# Design review: a two-helix minibinder against GrpE

## The starting design and its seat

The target is GrpE from Chlamydiia, a member of the family of nucleotide exchange factors that serve the Hsp70 chaperone DnaK. The sequence used may be one domain of the protein.

Target sequence: MEEEPIEEKELEEEGKETIEELDETEMLKQQIKEEQEKYLRSLADMENSRKRMQKEKHDSTRFAVENVIGEFLSPLDNFENALSFVHQASEETQTWAKGFEMILTQFKGILSTHKVTPYTSEGKHFDPHLHEVLEVEETDKYEDGLIIQEFLKGYRCGDRILRPARVKVAKTPKEDEEKTSLDENNNQGEN

The binder is a 64-residue minibinder built around two helices.

Starting design: YRELYEELAEATRALFRMSKIAKKVIKKNSDDGESKILKEEVEVILKDHIEFVKGLAKLRKVLQ

Here is the predicted structure of the unmutated complex.
């Protein structure tokens, strides 16, 4: 019987030392876990930084390429304008112009394949994102804000605008246009 | 973007070759009014070819 109490006391003391070692061991395990988490976070931060820098490089290259493409648009416009005058020439001259028209189409095709395309402006409503007003014509023949004429073709690359179209926009007194419509509908019966 | 450069370069070379051929043919013919008009338009295209070449050089530099 005395052996059991002594052995139980020794087990309690050994258990206490084991609990104290487990407490220190658990602290060390927590420290190891914290250092592992710091390491994994550092790796994630490094990878996120690398991805951000790679994206920034891609964006910078795209911007520079788009700027260079924008520089092609002016000589392309001149090329197209030169060919428009050929319609006034003889049929022999127009036959020669077909070769140049094929090349012009090739340039436009290359640009289109890379998502660089002109957009239609005449007959559309003015949008300051897409268009630049060069002239305003006050008239009641057209709806207010309607694009009457395109002076310079606008180009986009995907959703980005490389060059806004330069346009002439109609401007009517809103009161005159609205009053005219109301008078036709409401006042015709009075007359 | 390297494919864009190669395609633009090929089209630019084709433009240059066609312009040179047209200029030679026009030069061999008489300087009547229609030949003079075509010559002037071909000269504009040839002048603008320099701008295409400059653009290609810039594009190549950007892609390095």
């Amino acid at each position: 019987m005395e052996e059991e109490p002594i052995e139980e006391k020794e087990l309690e003391e050994e258990g206490k030392e084991t609990i104290e070692e487990l407490d220190e061991t658990e602290m060390l395990k927590q420290q190891i876990k914290e250092e592992q988490e710091k390491y994994l976070r550092s790796l994630a931060d490094m990878e996120n930084s690398r991805k951000r820098m790679q994206k920034e490089k891609h964006d910078s290259t795209r911007f520079a390429v788009e700027n260079v493409i924008g520089e092609f648009l002016s000589p392309l416009d001149n090329f197209e304008n030169a060919l428009s005058f050929v319609h006034q020439a003889s049929e022999e001259t127009q036959t020669w112009a077909k070769g140049f028209e094929m090349i012009l189409t090739q340039f436009k095709g290359i640009l289109s394949t890379h998502k660089v395309t002109p957009y239609t402006s005449e007959g559309k409503h003015f949008d300051p994102h897409l268009h630049e007003v060069l002239e305003v014509e006050e008239t009641d023949k057209y709806e207010d804000g309607l694009i009457i004429q395109e002076f310079l073709k606008g180009y986009r690359c995907g959703d980005r605008i490389l060059r806004p179209a330069r346009v002439k926009v109609a401007k009517t007194p809103k009161e005159d246009e609205e009053k005219t419509s109301l008078d036709e509908n409401n006042n015709q019966g009075e007359n | 973007y390297r494919e864009l450069y190669e395609e633009l370069a090929e089209a630019t070379r084709a433009l240059f070759r066609m312009s040179k051929i047209a200029k030679k043919v026009i030069k061999k013919n008489s300087d009547d009014g229609e030949s003079k008009i075509l010559k002037e338009e071909v000269e504009v295209i040839l002048k603008d070819h320099i701008e295409f070449v400059k653009g290609l050089a810039k594009l190549r530099k950007v892609l390095q």

Every pose and every ranking below came from computation; nobody has tested these proteins at the bench.

In the starting pose, both binder helices lay against target helices. Helix 1 ran from Leu4, near target Ile69 and His114, through Leu8, Leu15 and Met18 to Val25, which sat on Trp96. Its middle met Phe79, Phe100, Ile103 and Phe107. Helix 2 placed Ile45 and Phe52 against much of the same greasy surface, with Lys58 paired to target Glu71. Between the helices, binder Glu34 hydrogen-bonded to Ser90 in a target loop.

## Along both helices

The first mutant was L4I/A11V. Leu4 touched Ile69 and His114, while Ala11 touched Gln106 and Phe107. Once L4I/A11V was logged, predicted affinity for the target was maintained, and the starting design remained the working design. Ile4 kept both contacts; Val11 kept Phe107, exchanged Gln106 for Ile110, and Leu15 lost Phe107. Both mutations swapped one nonpolar side chain for another, which probably explains the small effect.

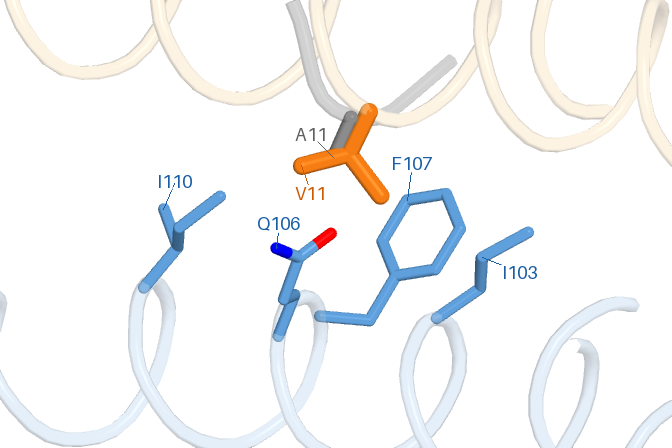
A11V on binder helix 1, with the old side chain in gray, the new one in orange and target residues Ile103, Gln106, Phe107 and Ile110 in blue. The close-ups each come from a single predicted structure, whose polar contacts are dashed; the text follows the consensus of the predictions, so the two can differ.

Next came I45V/E51K on helix 2. Ile45 had rested on Phe79, Ala82 and Phe100, and Glu51 on Pro75. With I45V/E51K, the binder was predicted to grip the target about the same, so neither mutation was carried forward. Val45 kept only Phe79, Lys51 stayed on Pro75, Val44 gained Asn78, and Glu34 lost one hydrogen bond to Ser90. Valine is smaller but still nonpolar, which may be why the loss was tolerated.

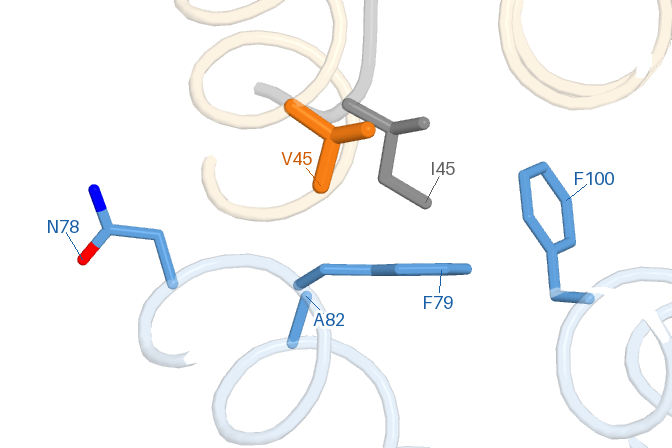
I45V on binder helix 2, near target residues Asn78, Phe79, Ala82 and Phe100.

T12A was tried alone. Thr12, on helix 1, made only slight contact with Phe107. Bearing T12A, the binder was predicted to bind less strongly, and the working design stood. Ala12 was not placed with confidence. So thin a contact does not explain the result.

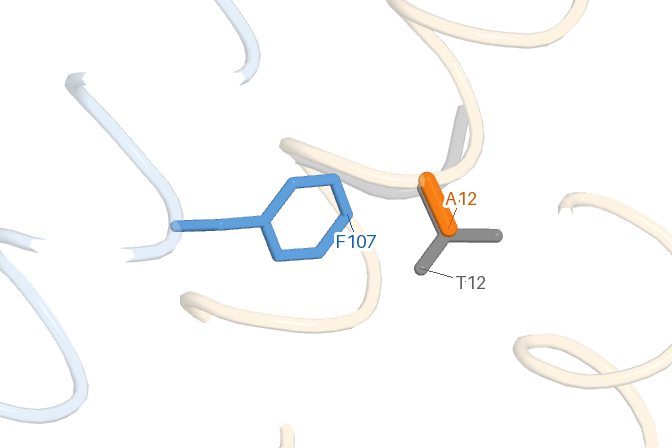
T12A on binder helix 1, near target residue Phe107.

S19T/L63Y paired two marginal positions: Ser19 grazed Phe100 from helix 1, and Leu63 grazed Val65 from helix 2. Introducing S19T/L63Y gave a predicted decline in binding, and the working design was kept. Neither new side chain settled into a reliable position. The contacts do not show which mutation mattered, or why.

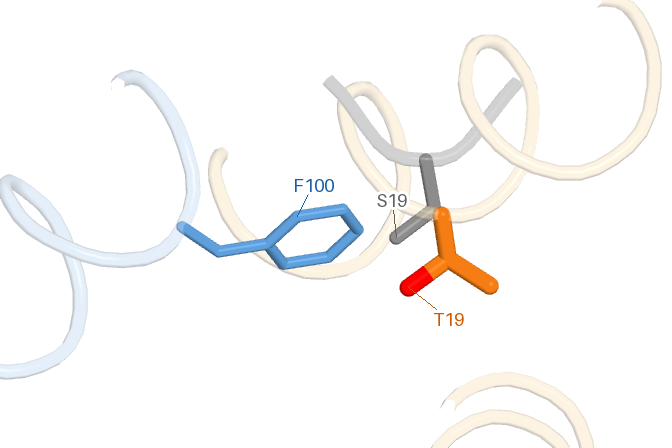
S19T on binder helix 1, near target residue Phe100.

## The phenylalanine-rich centre

L4Q/L15D changed two helix 1 leucines. Leu4 met Ile69 and His114; Leu15 sat among Phe79, Phe100, Ile103 and Phe107. The L4Q/L15D mutant was predicted to be far looser than the working design, which did not change. Neither replacement could be placed confidently. A likely reason is that a charged aspartate suits a nonpolar pocket poorly, although L4Q may have contributed.

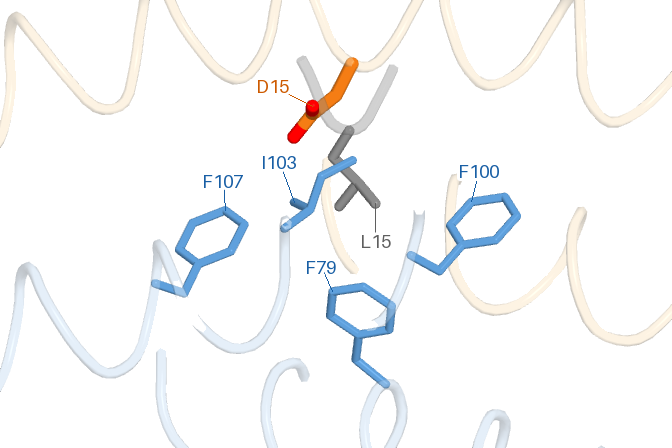
L15D laid onto the earlier design's pose, near target residues Phe79, Phe100, Ile103 and Phe107.

G55L was a single mutation on helix 2, where Gly55 only brushed Val68 and Phe72. With the working design as reference, predicted affinity following G55L increased by a large margin, and the mutant became the working design. Leu55 lay on Glu71 and Phe72. Nearby, Phe52 gained Leu76 and Val62 gained Val65, while Asp48 exchanged its Asn78 hydrogen bond for one to the backbone of Phe79. Leu15 lost Phe107. The gain probably came from a nonpolar side chain where glycine had none.

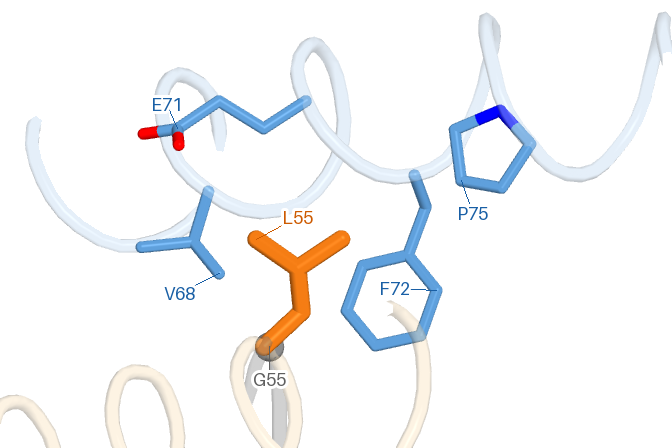
G55L on binder helix 2, near target residues Val68, Glu71, Phe72 and Pro75.

L4Q/F52Y followed, on the G55L background. Leu4 still held Ile69 and His114, and Phe52 touched Phe72, Pro75, Leu76 and Phe107. Once L4Q/F52Y was logged, predicted affinity was much worse, and G55L remained the working design. Neither new residue had a dependable pose. Both mutations added polarity to nonpolar surroundings, a plausible cause, but their shares cannot be separated.

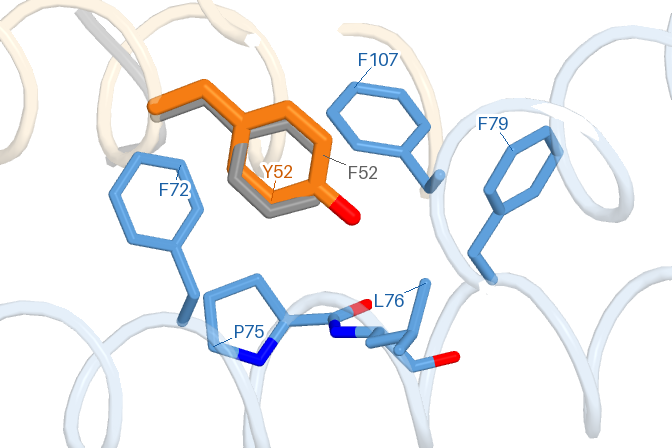
F52Y on binder helix 2, near target residues Phe72, Pro75, Leu76, Phe79 and Phe107.

L4E/M18R placed a charge at each of two helix 1 positions. Leu4 had the contacts just described; Met18 touched Gly99, Phe100 and Ile103. With L4E/M18R, the binder was predicted to grip the target far worse, and it was set aside. Both side chains lost their confident placement. Charges facing mostly nonpolar neighbours probably paid for burial without gaining a partner.

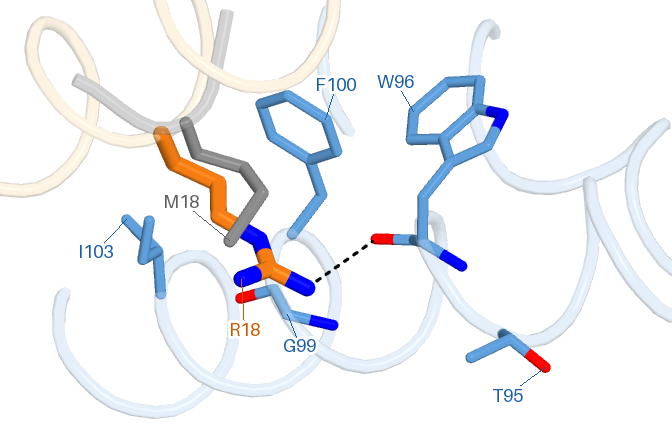
M18R on binder helix 1, near target residues Thr95, Trp96, Gly99, Phe100 and Ile103.

## Helix 1 backbone and the Ser90 loop

E7P/A14G altered two helix 1 positions. Glu7 rested on Ile110, and Ala14 on Ile103. Bearing E7P/A14G, the binder was predicted to bind less strongly, so the working design was unchanged. Pro7 kept Ile110, but Gly14 only skimmed Ile103, and Val42 lost Phe100. Proline and glycine are both poor helix formers, which may be the reason.

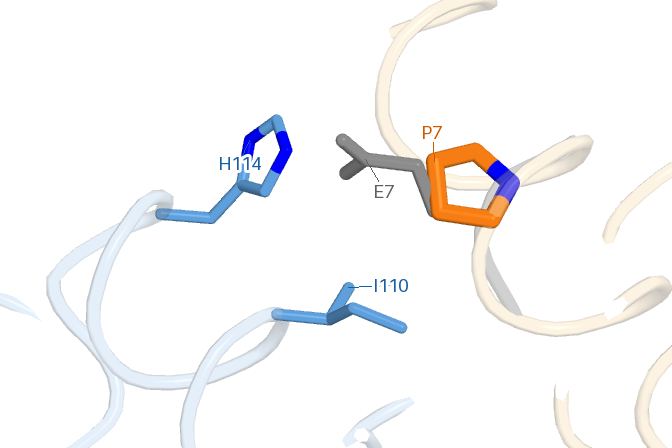
E7P on binder helix 1, near target residues Ile110 and His114.

E34L/K58H removed two charges. The Glu34 side chain hydrogen-bonded to Ser90, including its backbone, and touched Thr93; Lys58 lay on Val68 and formed a salt bridge with Glu71. Introducing E34L/K58H gave a large predicted decline, and the mutant was dropped. Leu34 held no steady contact. His58 kept Val68 but not the salt bridge, and contacts by Ile45, Asp48 and Glu51 also thinned. Lost polar pairing is the likeliest reason, though the two sites cannot be told apart.

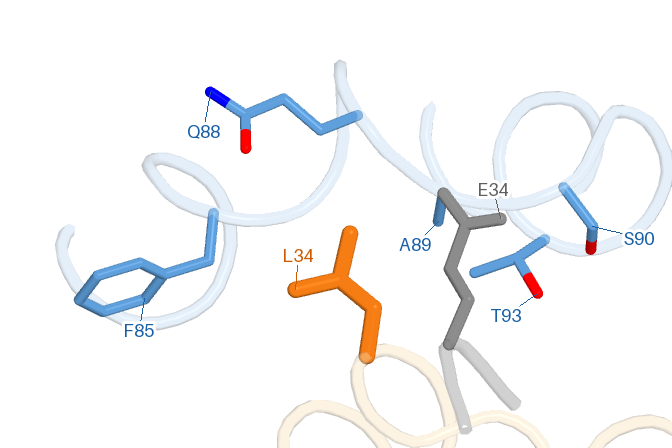
E34L in the binder loop, near target residues Phe85, Gln88, Ala89, Ser90 and Thr93.

## The outer ends of the helices

E7D/A11Y returned to helix 1, where Glu7 met Ile110 and Ala11 met Gln106 and Phe107. The E7D/A11Y mutant was predicted to be far looser than the working design, which stayed in place. Asp7 kept Ile110, and Tyr11 touched Ile103 and Phe107. Elsewhere, Ala14 lost Ile103, Val42 lost Phe100 and Phe52 lost Leu76. Tyrosine's bulk may have crowded this close-packed stretch.

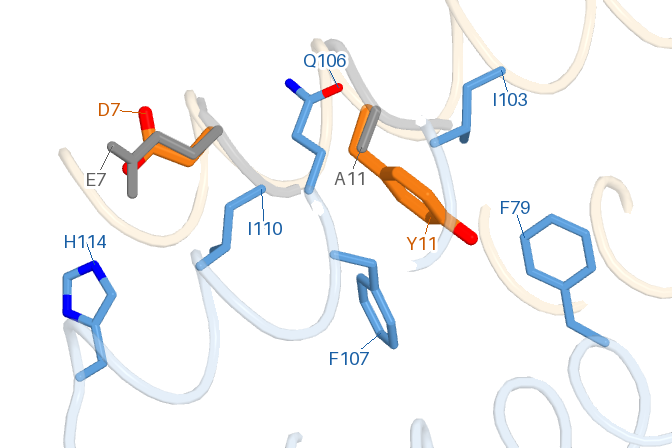
A11Y and E7D on binder helix 1, near target residues Phe79, Ile103, Gln106, Phe107, Ile110 and His114.

E7N/V62I changed one residue on each helix: Glu7 on Ile110, and Val62 on Ala64 and Val65. With the working design as reference, predicted affinity following E7N/V62I was maintained, and nothing was carried forward. Asn7 kept Ile110, while Ile62 kept only Ala64. Leu55 gained Val68 as Leu59 lost it. Much of the nonpolar contact survived, which probably accounts for the level result.

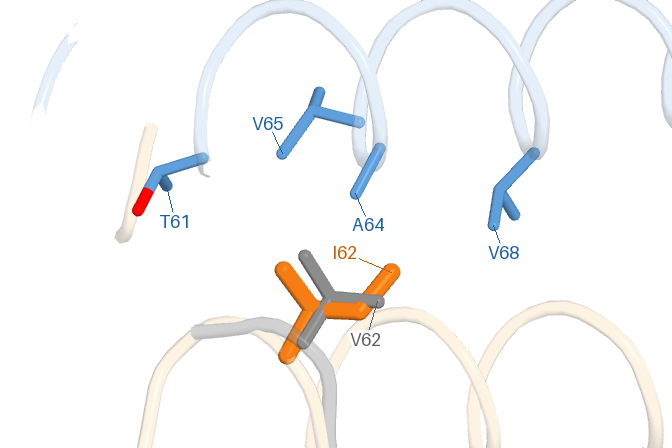
V62I on binder helix 2, near target residues Thr61, Ala64, Val65 and Val68.

L55F/K58H tested two neighbours on helix 2. Leu55 lay on Glu71 and Phe72; Lys58 touched Val68 and paired with Glu71. Once L55F/K58H was logged, predicted affinity was much worse, and G55L remained the working design. Neither Phe55 nor His58 was confidently placed. Loss of the lysine's charge pairing is one likely factor, but phenylalanine's larger ring may be another.

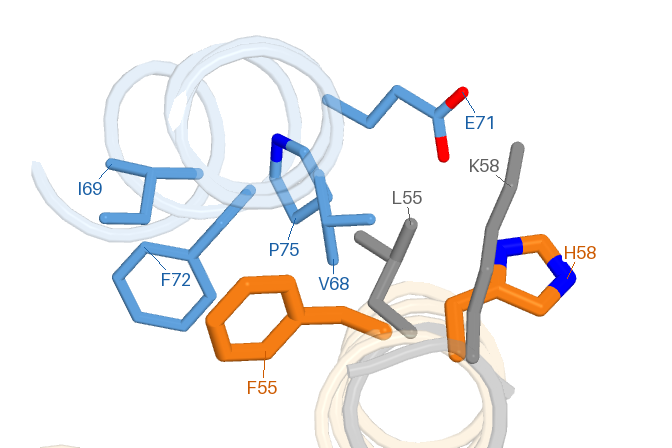
L55F and K58H on binder helix 2, near target residues Val68, Ile69, Glu71, Phe72 and Pro75.

## The Ser90 loop, the Pro75 edge and the core

E34K/E41I replaced two glutamates. Glu34 had its Ser90 hydrogen bonds and touched Thr93, while Glu41, on helix 2, lay against Ala82 and Phe85. With E34K/E41I, the binder was predicted to grip the target better, and both mutations entered the working design. Lys34 hydrogen-bonded to Thr93 through its own backbone. Ile41 touched Ala82, Leu83 and Phe100, and Ile37 gained Ala89 and Thr93. Isoleucine probably suited this nonpolar patch better than a charged glutamate, but the pair was not separated.

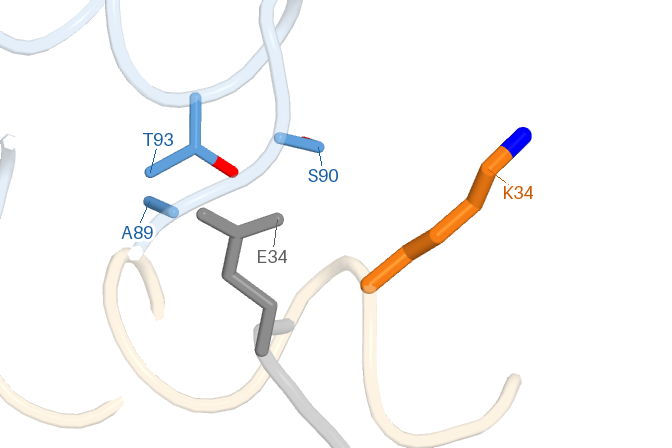
E34K in the binder loop, near target residues Ala89, Ser90 and Thr93.

V25I/D48S was built on that design. Val25 sat on Trp96; Asp48 touched Pro75 and hydrogen-bonded to Asn78. Bearing V25I/D48S, the binder was predicted to bind more strongly, and it became the working design. Ile25 stayed on Trp96, and the Ser48 side chain hydrogen-bonded to the backbone of Pro75. Val42 regained Phe100, although Ile41 lost Leu83 and Phe100. Isoleucine's extra nonpolar bulk beside tryptophan may have helped; D48S could equally have contributed.

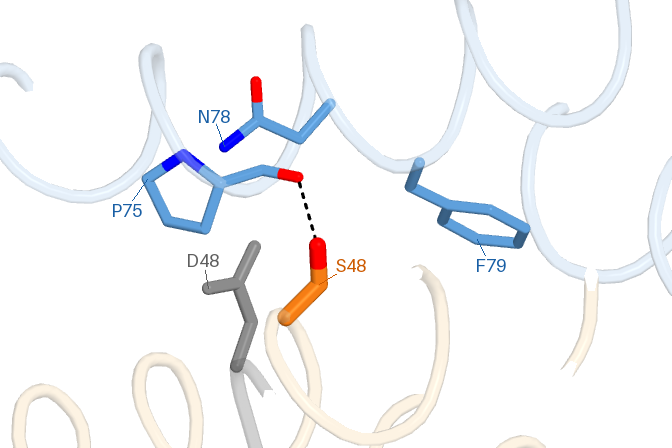
D48S on binder helix 2, near target residues Pro75, Asn78 and Phe79.

A11R/L15N brought polar groups to the middle of helix 1. Ala11 touched Gln106 and Phe107; Leu15 touched Phe79, Phe100 and Ile103. Introducing A11R/L15N gave a large predicted decline, and the working design stood. Arg11 gained a hydrogen bond to Gln106 and contact with Ile110, but Asn15 lost Phe100. The extra polar contact evidently did not compensate, perhaps because asparagine fits nonpolar surroundings poorly.

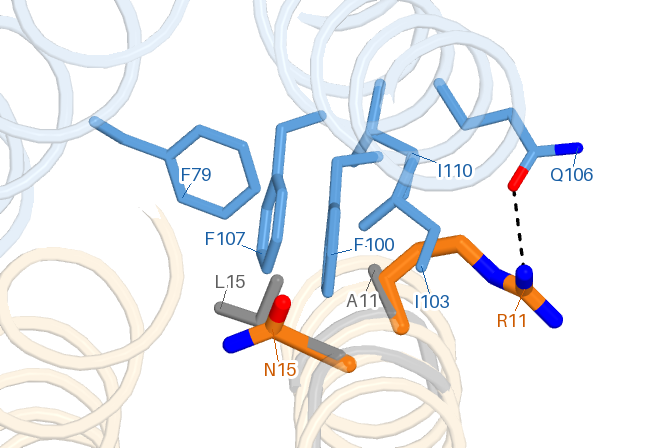
A11R and L15N on binder helix 1, near target residues Phe79, Phe100, Ile103, Gln106, Phe107 and Ile110.

## The design that stood at the end

The best design overall carried G55L, E34K/E41I and V25I/D48S. It was predicted to bind far better than the start, with a confidently modelled interface.

Final design: YRELYEELAEATRALFRMSKIAKKIIKKNSDDGKSKILKEIVEVILKSHIEFVKLLAKLRKVLQ

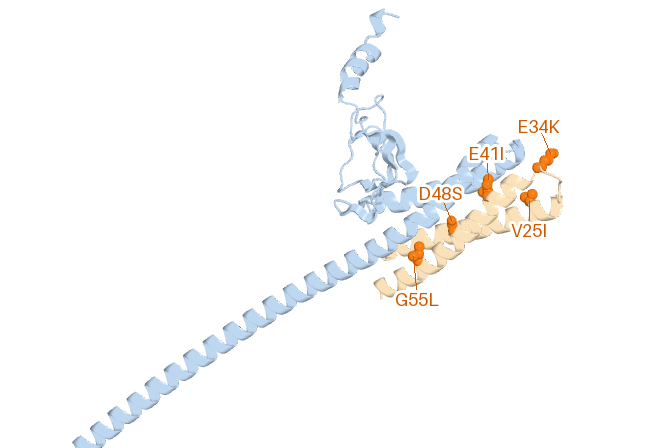
The whole final complex, with the target in pale blue, the binder in pale orange and the side chains that differ from the start as orange spheres.

## What this target wants from a binder

The predictions favor a continuous nonpolar face across both helices. On helix 1, Leu4, Leu15 and Met18 carry much of it. Isoleucine was tolerated at position 4, but mutants with polar or charged residues at these three positions all fell sharply, always in pairs. Position 11 is best kept small: valine passed, whereas the tyrosine and arginine mutants failed alongside other mutations. Position 25 accepts valine or isoleucine against Trp96.

On helix 2, the clearest lesson is leucine at position 55, because G55L was tested alone. Phe52 belongs among Phe72, Pro75, Leu76 and Phe107; its tyrosine mutant did badly, though L4Q came with it. Isoleucine looks favorable at position 41, and serine is acceptable at position 48 beside Pro75, both with the doubt that paired mutations leave.

Polar groups serve best at the rim. Lys58 is worth keeping opposite Glu71, since both mutants with histidine there lost heavily. Position 34 does not require glutamate: lysine appeared in an improved mutant, leucine in a much weaker one. At position 7, asparagine was tolerated, while proline arrived in a weaker pair. Thr12 should stay, even though its contacts do not say why.